# Swapping nanobody side chains against an Ltp-like domain

Tyrosine is the signature residue of this site, recurring along its helices and offering both a ring to pack against and a hydroxyl for hydrogen bonding. The target was the putative host cell surface-exposed lipoprotein Ltp-like HTH region domain-containing protein.

Target sequence: MQPGSTVSQRNAVRSAEQYLDYSAFSRQGLIEQLEYEGFSTADATFAVDTITVDWNAQAAKAAKAYLDYSAFSRSGLIEQLEYEGYTPAQAAYGAAAAGL

Starting nanobody: QVQLVESGGGLVQAGGSLRLSCAASGFTFSTYTMAWFRRAPGKEREFVAAIDRPRGILFYTDSVKGRFTISRDHAKNTVSLQMNSLRPEDTAVYYCAAFRNSQFNEILAHYWGQGTRVTVSA

Predicted starting complex, target first:
Amino acid sequence: MQPGSTVSQRNAVRSAEQYLDYSAFSRQGLIEQLEYEGFSTADATFAVDTITVDWNAQAAKAAKAYLDYSAFSRSGLIEQLEYEGYTPAQAAYGAAAAGL
Amino acid sequence: QVQLVESGGGLVQAGGSLRLSCAASGFTFSTYTMAWFRRAPGKEREFVAAIDRPRGILFYTDSVKGRFTISRDHAKNTVSLQMNSLRPEDTAVYYCAAFRNSQFNEILAHYWGQGTRVTVSA
């Protein structure tokens, strides 16, 4: 439990952790998923920035999942990952981790 | 109010074709990845095909590659699934779904349709 956190903030943290158990997310993508569930932007941002996430590992997981369903050039995969909200560095890392 | 309404299901002989359509309303269609899932009797819902939001990259599960074609009409806010060379194992309820990302885990879909039944007889 984070000191000084509200019930809503604590629930957002729990929800973020549960979503990461299901799938890969970029930082922005996870915030947006929490907002869709009904959390305020402030609480969603707090939750995502409070938990410890290896965003490079998330990009790698996403890149590998994309290649399971479609062929990509390296530049195409990087563009897709950036569109999903990964930073340019995270997208490059993810493409490299997936063999591109 | 968001709505996804599937149509085009029916009974067809193995080897035949069907075209499913999904009409979308109540959200900005162009900012979502649109997907088809299916649920066969007694099985969990599985991913079939998707067309992504920024470039129209096509995604297919292995069992339908070369037989199914997903397409999108921005003017009509529809996504379609052309299903050729149908097999009895394609028998399922087919669902339209809208995603903000392309991870295709059903729990991540923002919107679902009610489904349209496809039955493929031997």
């Amino acid at each position: 439990m984070q000191p000084g956190s509200t019930v809503s903030q604590r629930n957002a943290v729990r929800s973020a952790e549960q979503y990461l158990d299901y799938s890969a997310f970029s930082r922005q993508g996870l915030i947006e998923q929490l907002e869709y569930e009904g959390f305020s932007t402030a609480d969603a941002t707090f939750a995502v920035d409070t938990i410890t996430v290896d965003w490079n590992a998330q990009a790698a997981k996403a890149a590998k999942a994309y290649l399971d369903y479609s062929a990509f050039s390296r530049s195409g995969l990087i563009e897709q990952l950036e569109y999903e909200g990964y930073t340019p560095a995270q997208a490059a890392y993810g493409a490299a981790a997936a063999g591109l | 109010q968001v709505q996804l309404v599937e149509s085009g299901g029916g009974l067809v002989q193995a080897g035949g074709s069907l075209r499913l359509s999904c009409a979308a309303s109540g959200f900005t269609f162009s900012t979502y990845t649109m997907a088809w899932f299916r649920r066969a009797p007694g099985k969990e819902r599985e991913f079939v095909a998707a067309i992504d939001r920024p470039r129209g990259i096509l995604f297919y599960t292995d069992s339908v590659k070369g037989r199914f074609t997903i397409s999108r009409d921005h003017a009509k806010n529809t996504v379609s699934l052309q299903m050729n060379s149908l097999r009895p194992e394609d028998t399922a309820v087919y669902y339209c779904a809208a995603f903000r990302n392309s991870q295709f885990n059903e729990i991540l879909a923002h919107y679902w349709g009610q489904g349209t039944r496809v039955t493929v007889s031997a």

All structures and outcomes here came from a prediction model, so real binding may differ. Each step was compared with the parent, the best design up to then. Numbering is sequential along each chain, not by an antibody scheme, and residues belong to the binder unless marked as the target's.

## Step 1: F59V + N101R

F59 in the CDR2 loop and N101 in CDR3 had no assignable partners, because the starting design lacked a reliable pose. The pair ranked about the same and was dropped. Its placement remained just as uncertain.

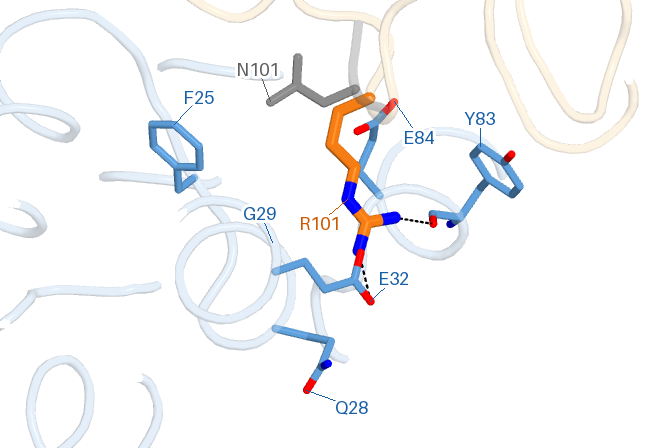
N101R is shown with the old side chain gray, the new one orange, and target residues, including F25, E32 and E84, blue. Each close-up shows one of several predicted models, with close polar atoms joined by dashes; the text counts only contacts that most of the models share.

## Step 2: P54N

P54 in CDR2, also without defined contacts, became asparagine. The design ranked far better and became the parent. N54 hydrogen-bonded to target E79 and Q80 and rested against target Y83. An amide can donate hydrogen bonds where proline cannot, which probably helped anchor the loop, as might a freer backbone.

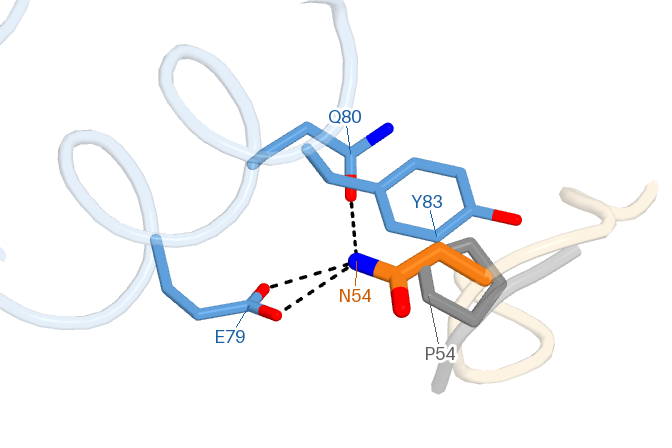
P54N is shown with target E79, Q80 and Y83.

## Step 3: I107V

I107 in CDR3 lay against target Y22. Shortening it had an essentially neutral predicted effect, and isoleucine stayed. Valine reached the same ring, suggesting that the extra carbon mattered little. Nearby, Q103 traded its hydrogen bond with target S23 for contact with target A62.

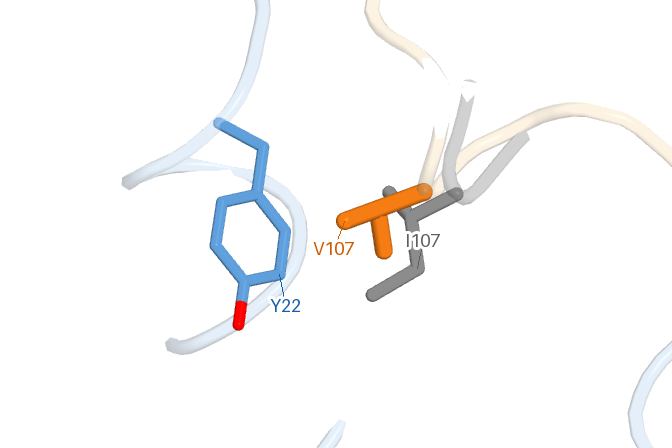
I107V appears beside target Y22.

## Step 4: R53K + F59L

In CDR2, R53 touched target Y83, while F59 nestled among target Y66, Y69, S70 and F72. The predicted effect was strongly negative. No dependable pose remained, although charge and hydrophobic character were preserved. Shape may have mattered at either position.

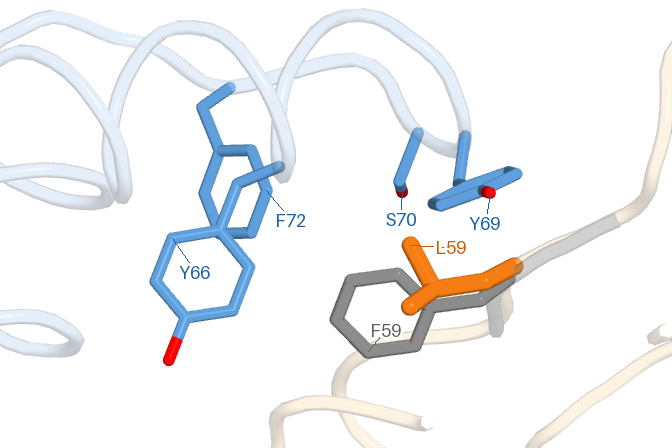
F59L is overlaid on the parent's pose with target Y66, Y69, S70 and F72.

## Step 5: R53F

R53, the neighbor of target Y83, now changed alone. This variant ranked worse. Phenylalanine found no stable partner, and D52 and N54 lost their hydrogen bonds to target Q80, with N54 also releasing target E79. New bonds from R55 to target Q80 and from the S102 backbone to target E84 apparently did not compensate.

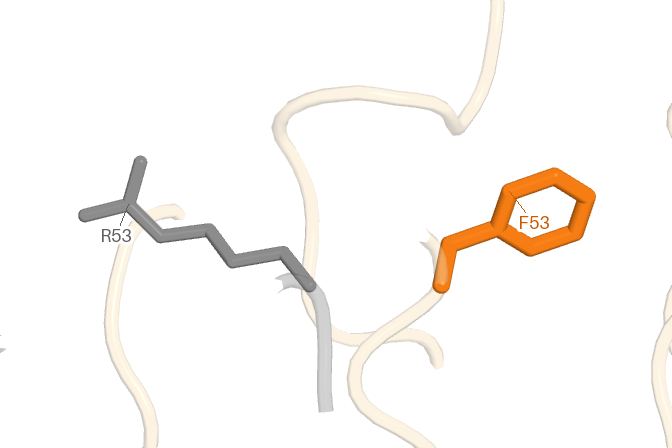
R53F is shown with the old binder laid onto the new pose and no target residue near enough to draw.

## Step 6: I57S + S102R

I57 in CDR2 contacted target F72, and S102 in CDR3 sat against target Y66. Together the swaps ranked far worse, and the binder could no longer be placed reliably. Arginine may have crowded the interface, or serine offered the target ring too little surface.

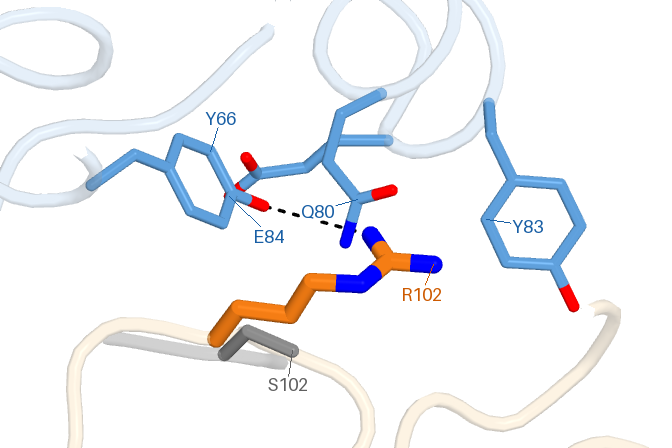
S102R is drawn with target Y66, Q80, Y83 and E84.

## Step 7: L108W + H110I

In CDR3, L108 touched target Y19, F25 and Q33, while H110 met target Y36 through packing and a backbone hydrogen bond. A large negative effect was predicted, with no trustworthy pose. Tryptophan was perhaps too bulky, but the loss of histidine could also have contributed.

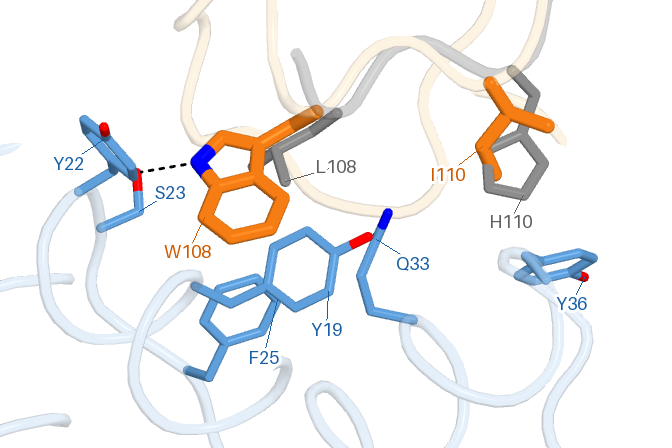
L108W + H110I is shown with target residues including Y19, F25, Q33 and Y36.

## Step 8: R53W

Tryptophan replaced the arginine lying against target Y83. The predicted effect was negative. Like phenylalanine, it made no lasting contact, and the same hydrogen bonds from D52 and N54 disappeared. A rigid ring here seemed to disturb the neighboring polar network.

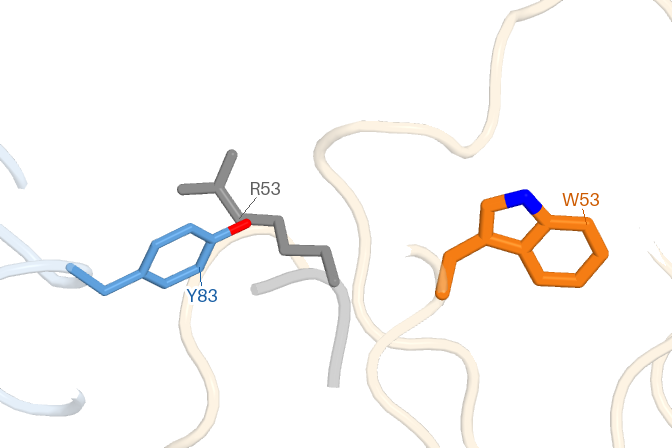
R53W appears with target Y83.

## Step 9: R55Q

R55 in CDR2 formed a salt bridge with target E79 and a hydrogen bond to the backbone of target G76. Glutamine ranked worse. It hydrogen-bonded to target E79 and Q80, but a neutral amide probably could not replace the charge pairing. K65 also lost its bond to the backbone of target D68.

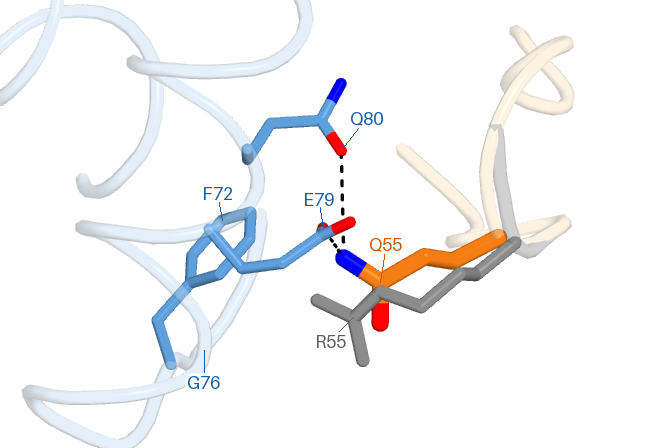
R55Q is shown with target F72, G76, E79 and Q80.

## Step 10: F59N

F59, surrounded by target Y66, Y69, S70 and F72, became asparagine. This single swap ranked far worse and left the pose unresolved. A small polar side chain was likely a poor match for that cluster of rings.

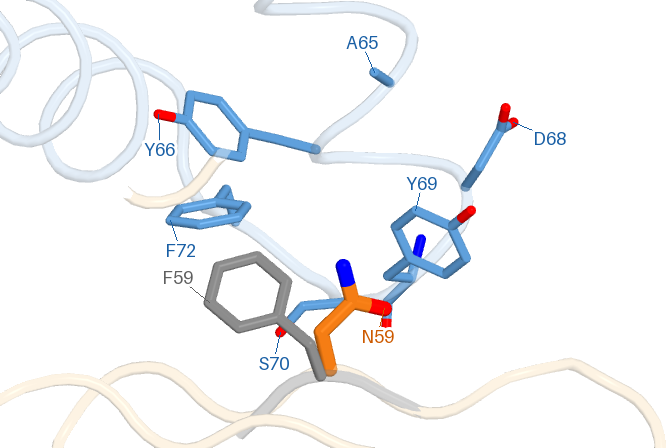
F59N is laid onto the parent's pose near target Y66, Y69, S70 and F72.

## Step 11: R53E + F104R

R53 leaned on target Y83, and F104 in CDR3 on target Y69. The predicted effect was sharply negative, and no convincing pose emerged. Glutamate may have been repelled by this acidic target, while arginine removed an aromatic contact. Neither explanation was isolated.

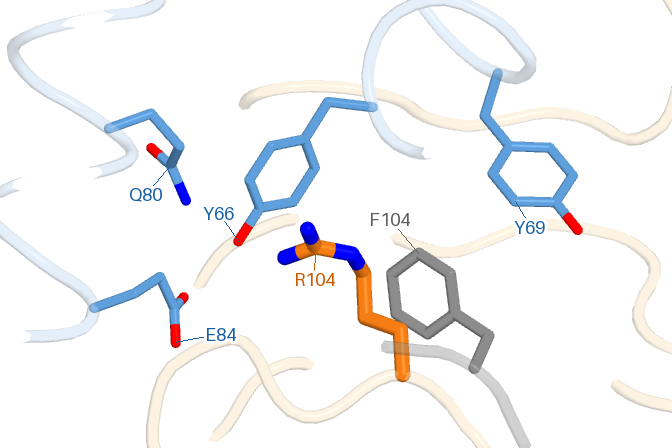
F104R is overlaid on the parent's pose with target Y66, Y69, Q80 and E84.

## Step 12: F59Y + Q103M

F59 occupied the target's aromatic cluster, and Q103 in CDR3 hydrogen-bonded to target S23. The pair ranked better, and both swaps were carried forward.

Y59 kept phenylalanine's partners, whereas M103 only grazed target Y66. S102 took over the bond to target S23, F104 reached target A65, and N54 packed against target Q80, though K65 lost its bond to target D68. The gain may have reflected this resettling, which could have come from either swap.

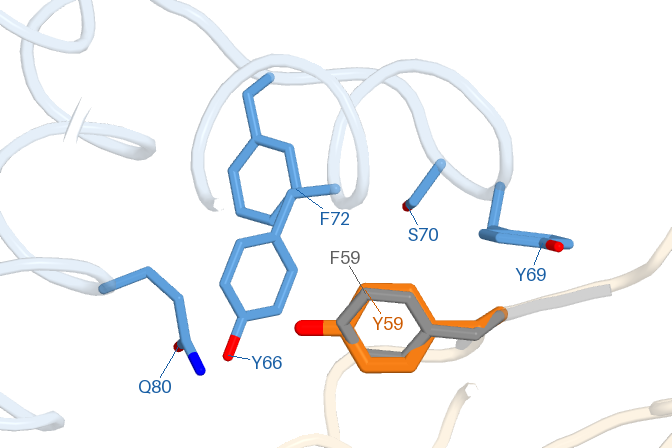
F59Y is drawn with target Y66, Y69, S70, F72 and Q80.

## Step 13: F104S

In the new parent, F104 covered target A65, Y66 and Y69. With serine, the design ranked far worse. S104 hydrogen-bonded to target S23, while N105 exchanged its bond to the backbone of target Y22 for packing there. The new polar contact was probably poor compensation for a broad nonpolar surface.

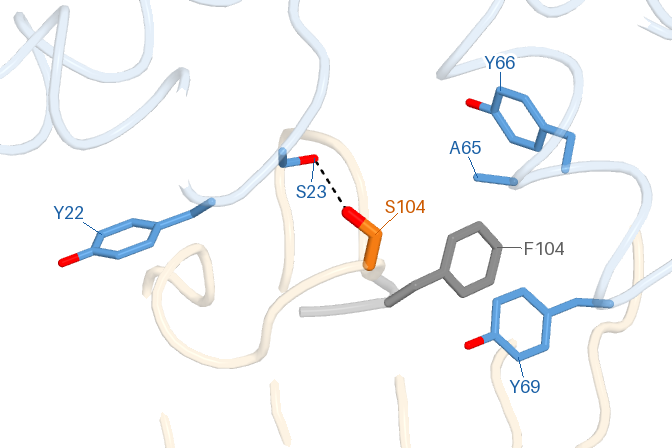
F104S appears with target Y22, S23, A65, Y66 and Y69.

## Step 14: D52N + F104L

D52 in CDR2 hydrogen-bonded to target Q80, and F104 lay across target A65, Y66 and Y69. The predicted effect was large and negative.

N52 kept the bond, but L104 touched target A62 in place of Y69. Despite new contacts elsewhere, N54 lost target Q80 and the L58 backbone lost target S70. Removing either the charge or the ring could have shifted the interface.

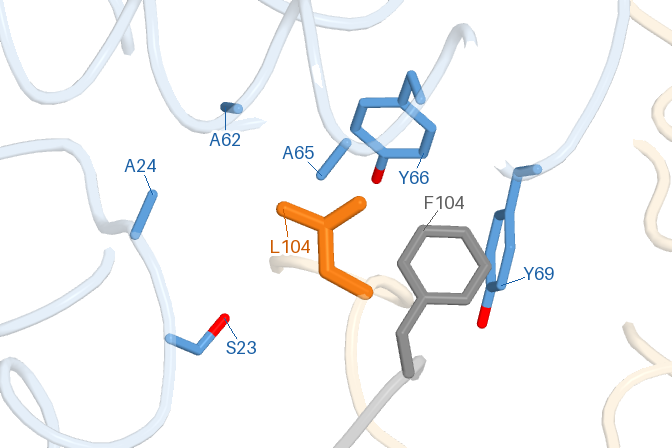
F104L is shown with target residues including A62, A65, Y66 and Y69.

## Step 15: D52T + N54T

Both original residues hydrogen-bonded to target Q80, and N54 also engaged target E79 and Y83. The double threonine ranked far worse, without a settled pose. Although polar, threonine branches close to the backbone and may have lacked the reach needed at one or both positions.

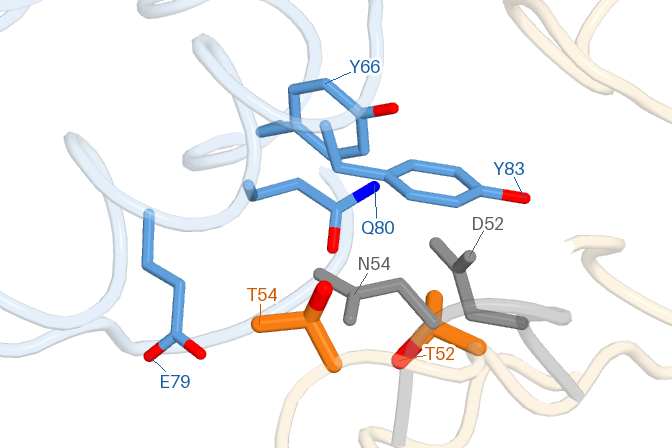
D52T + N54T is drawn with target Y66, E79, Q80 and Y83.

## Step 16: I57T + H110R

I57 touched target F72, while H110 packed against target Y36 and bonded to it through the backbone. The predicted effect was positive, making this the parent.

Both new side chains kept their packing partners. The backbone bond disappeared, as did N54's packing against target Q80, but R53 gained a hydrogen bond to target Y83. That bond, or added positive charge facing an acidic target, may have helped, though the contacts did not clearly explain the gain.

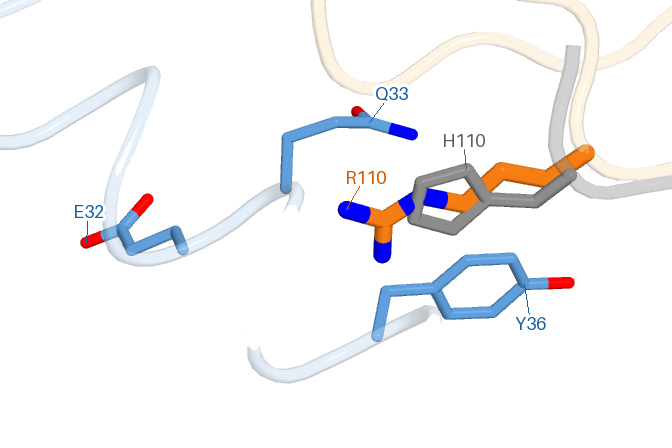
H110R appears with target E32, Q33 and Y36.

## Step 17: N101M + L108I

In CDR3, N101 rested on target F25, and L108 on target Y19 and F25. The combination ranked worse. M101 moved to target G29, I108 touched target F25 and Q33 but not Y19, and S102 lost its bond to target S23. Poorer coverage of the rings possibly outweighed a restored backbone bond from R110 to target Y36.

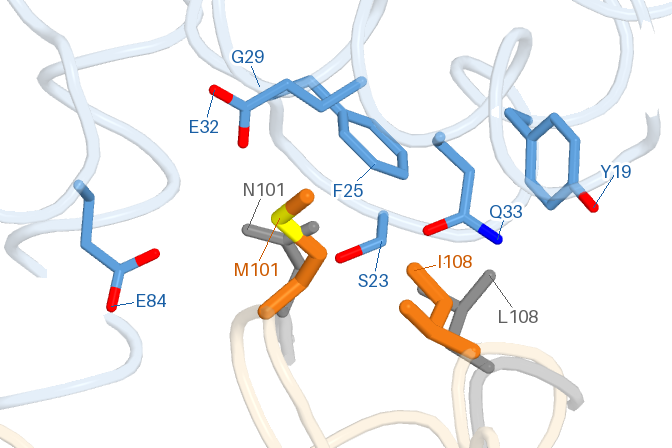
N101M + L108I is shown with target residues including Y19, S23, F25, G29 and Q33.

## The resulting design: P54N + I57T + F59Y + Q103M + H110R

The design from step 16 was the best overall, ranking far better than the start, with a confidently predicted interface.

Final sequence: QVQLVESGGGLVQAGGSLRLSCAASGFTFSTYTMAWFRRAPGKEREFVAAIDRNRGTLYYTDSVKGRFTISRDHAKNTVSLQMNSLRPEDTAVYYCAAFRNSMFNEILARYWGQGTRVTVSA

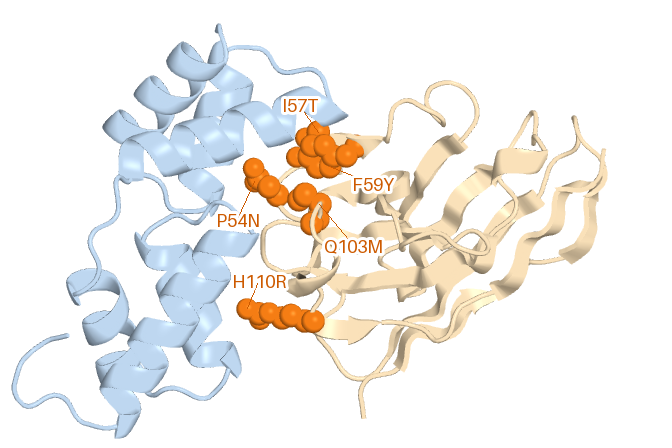
The whole complex shows the target in pale blue and the binder in pale orange, with side chains that differ from the start as orange spheres.

## What this target wants from a binder

The predictions favored a polar CDR2 facing target E79, Q80 and Y83. Asparagine at 54 gave the only gain traceable to a single swap. Around it, D52 bonded to target Q80, R53 engaged target Y83, and R55 paired its charge with target E79.

They also favored aromatic side chains around target Y66 and Y69: tyrosine or phenylalanine at 59 and phenylalanine at 104. Further along CDR3, isoleucine or valine at 107 suited target Y22, N101 and L108 covered target F25, and R110 lay against target Y36. T57, Y59, M103 and R110 were supported only in pairs.

The clearest things to avoid were rings at 53, loss of the charge at 55, and small polar residues at 59 or 104. Leucine at either aromatic position and replacements for D52 also ranked far worse, though always alongside another swap.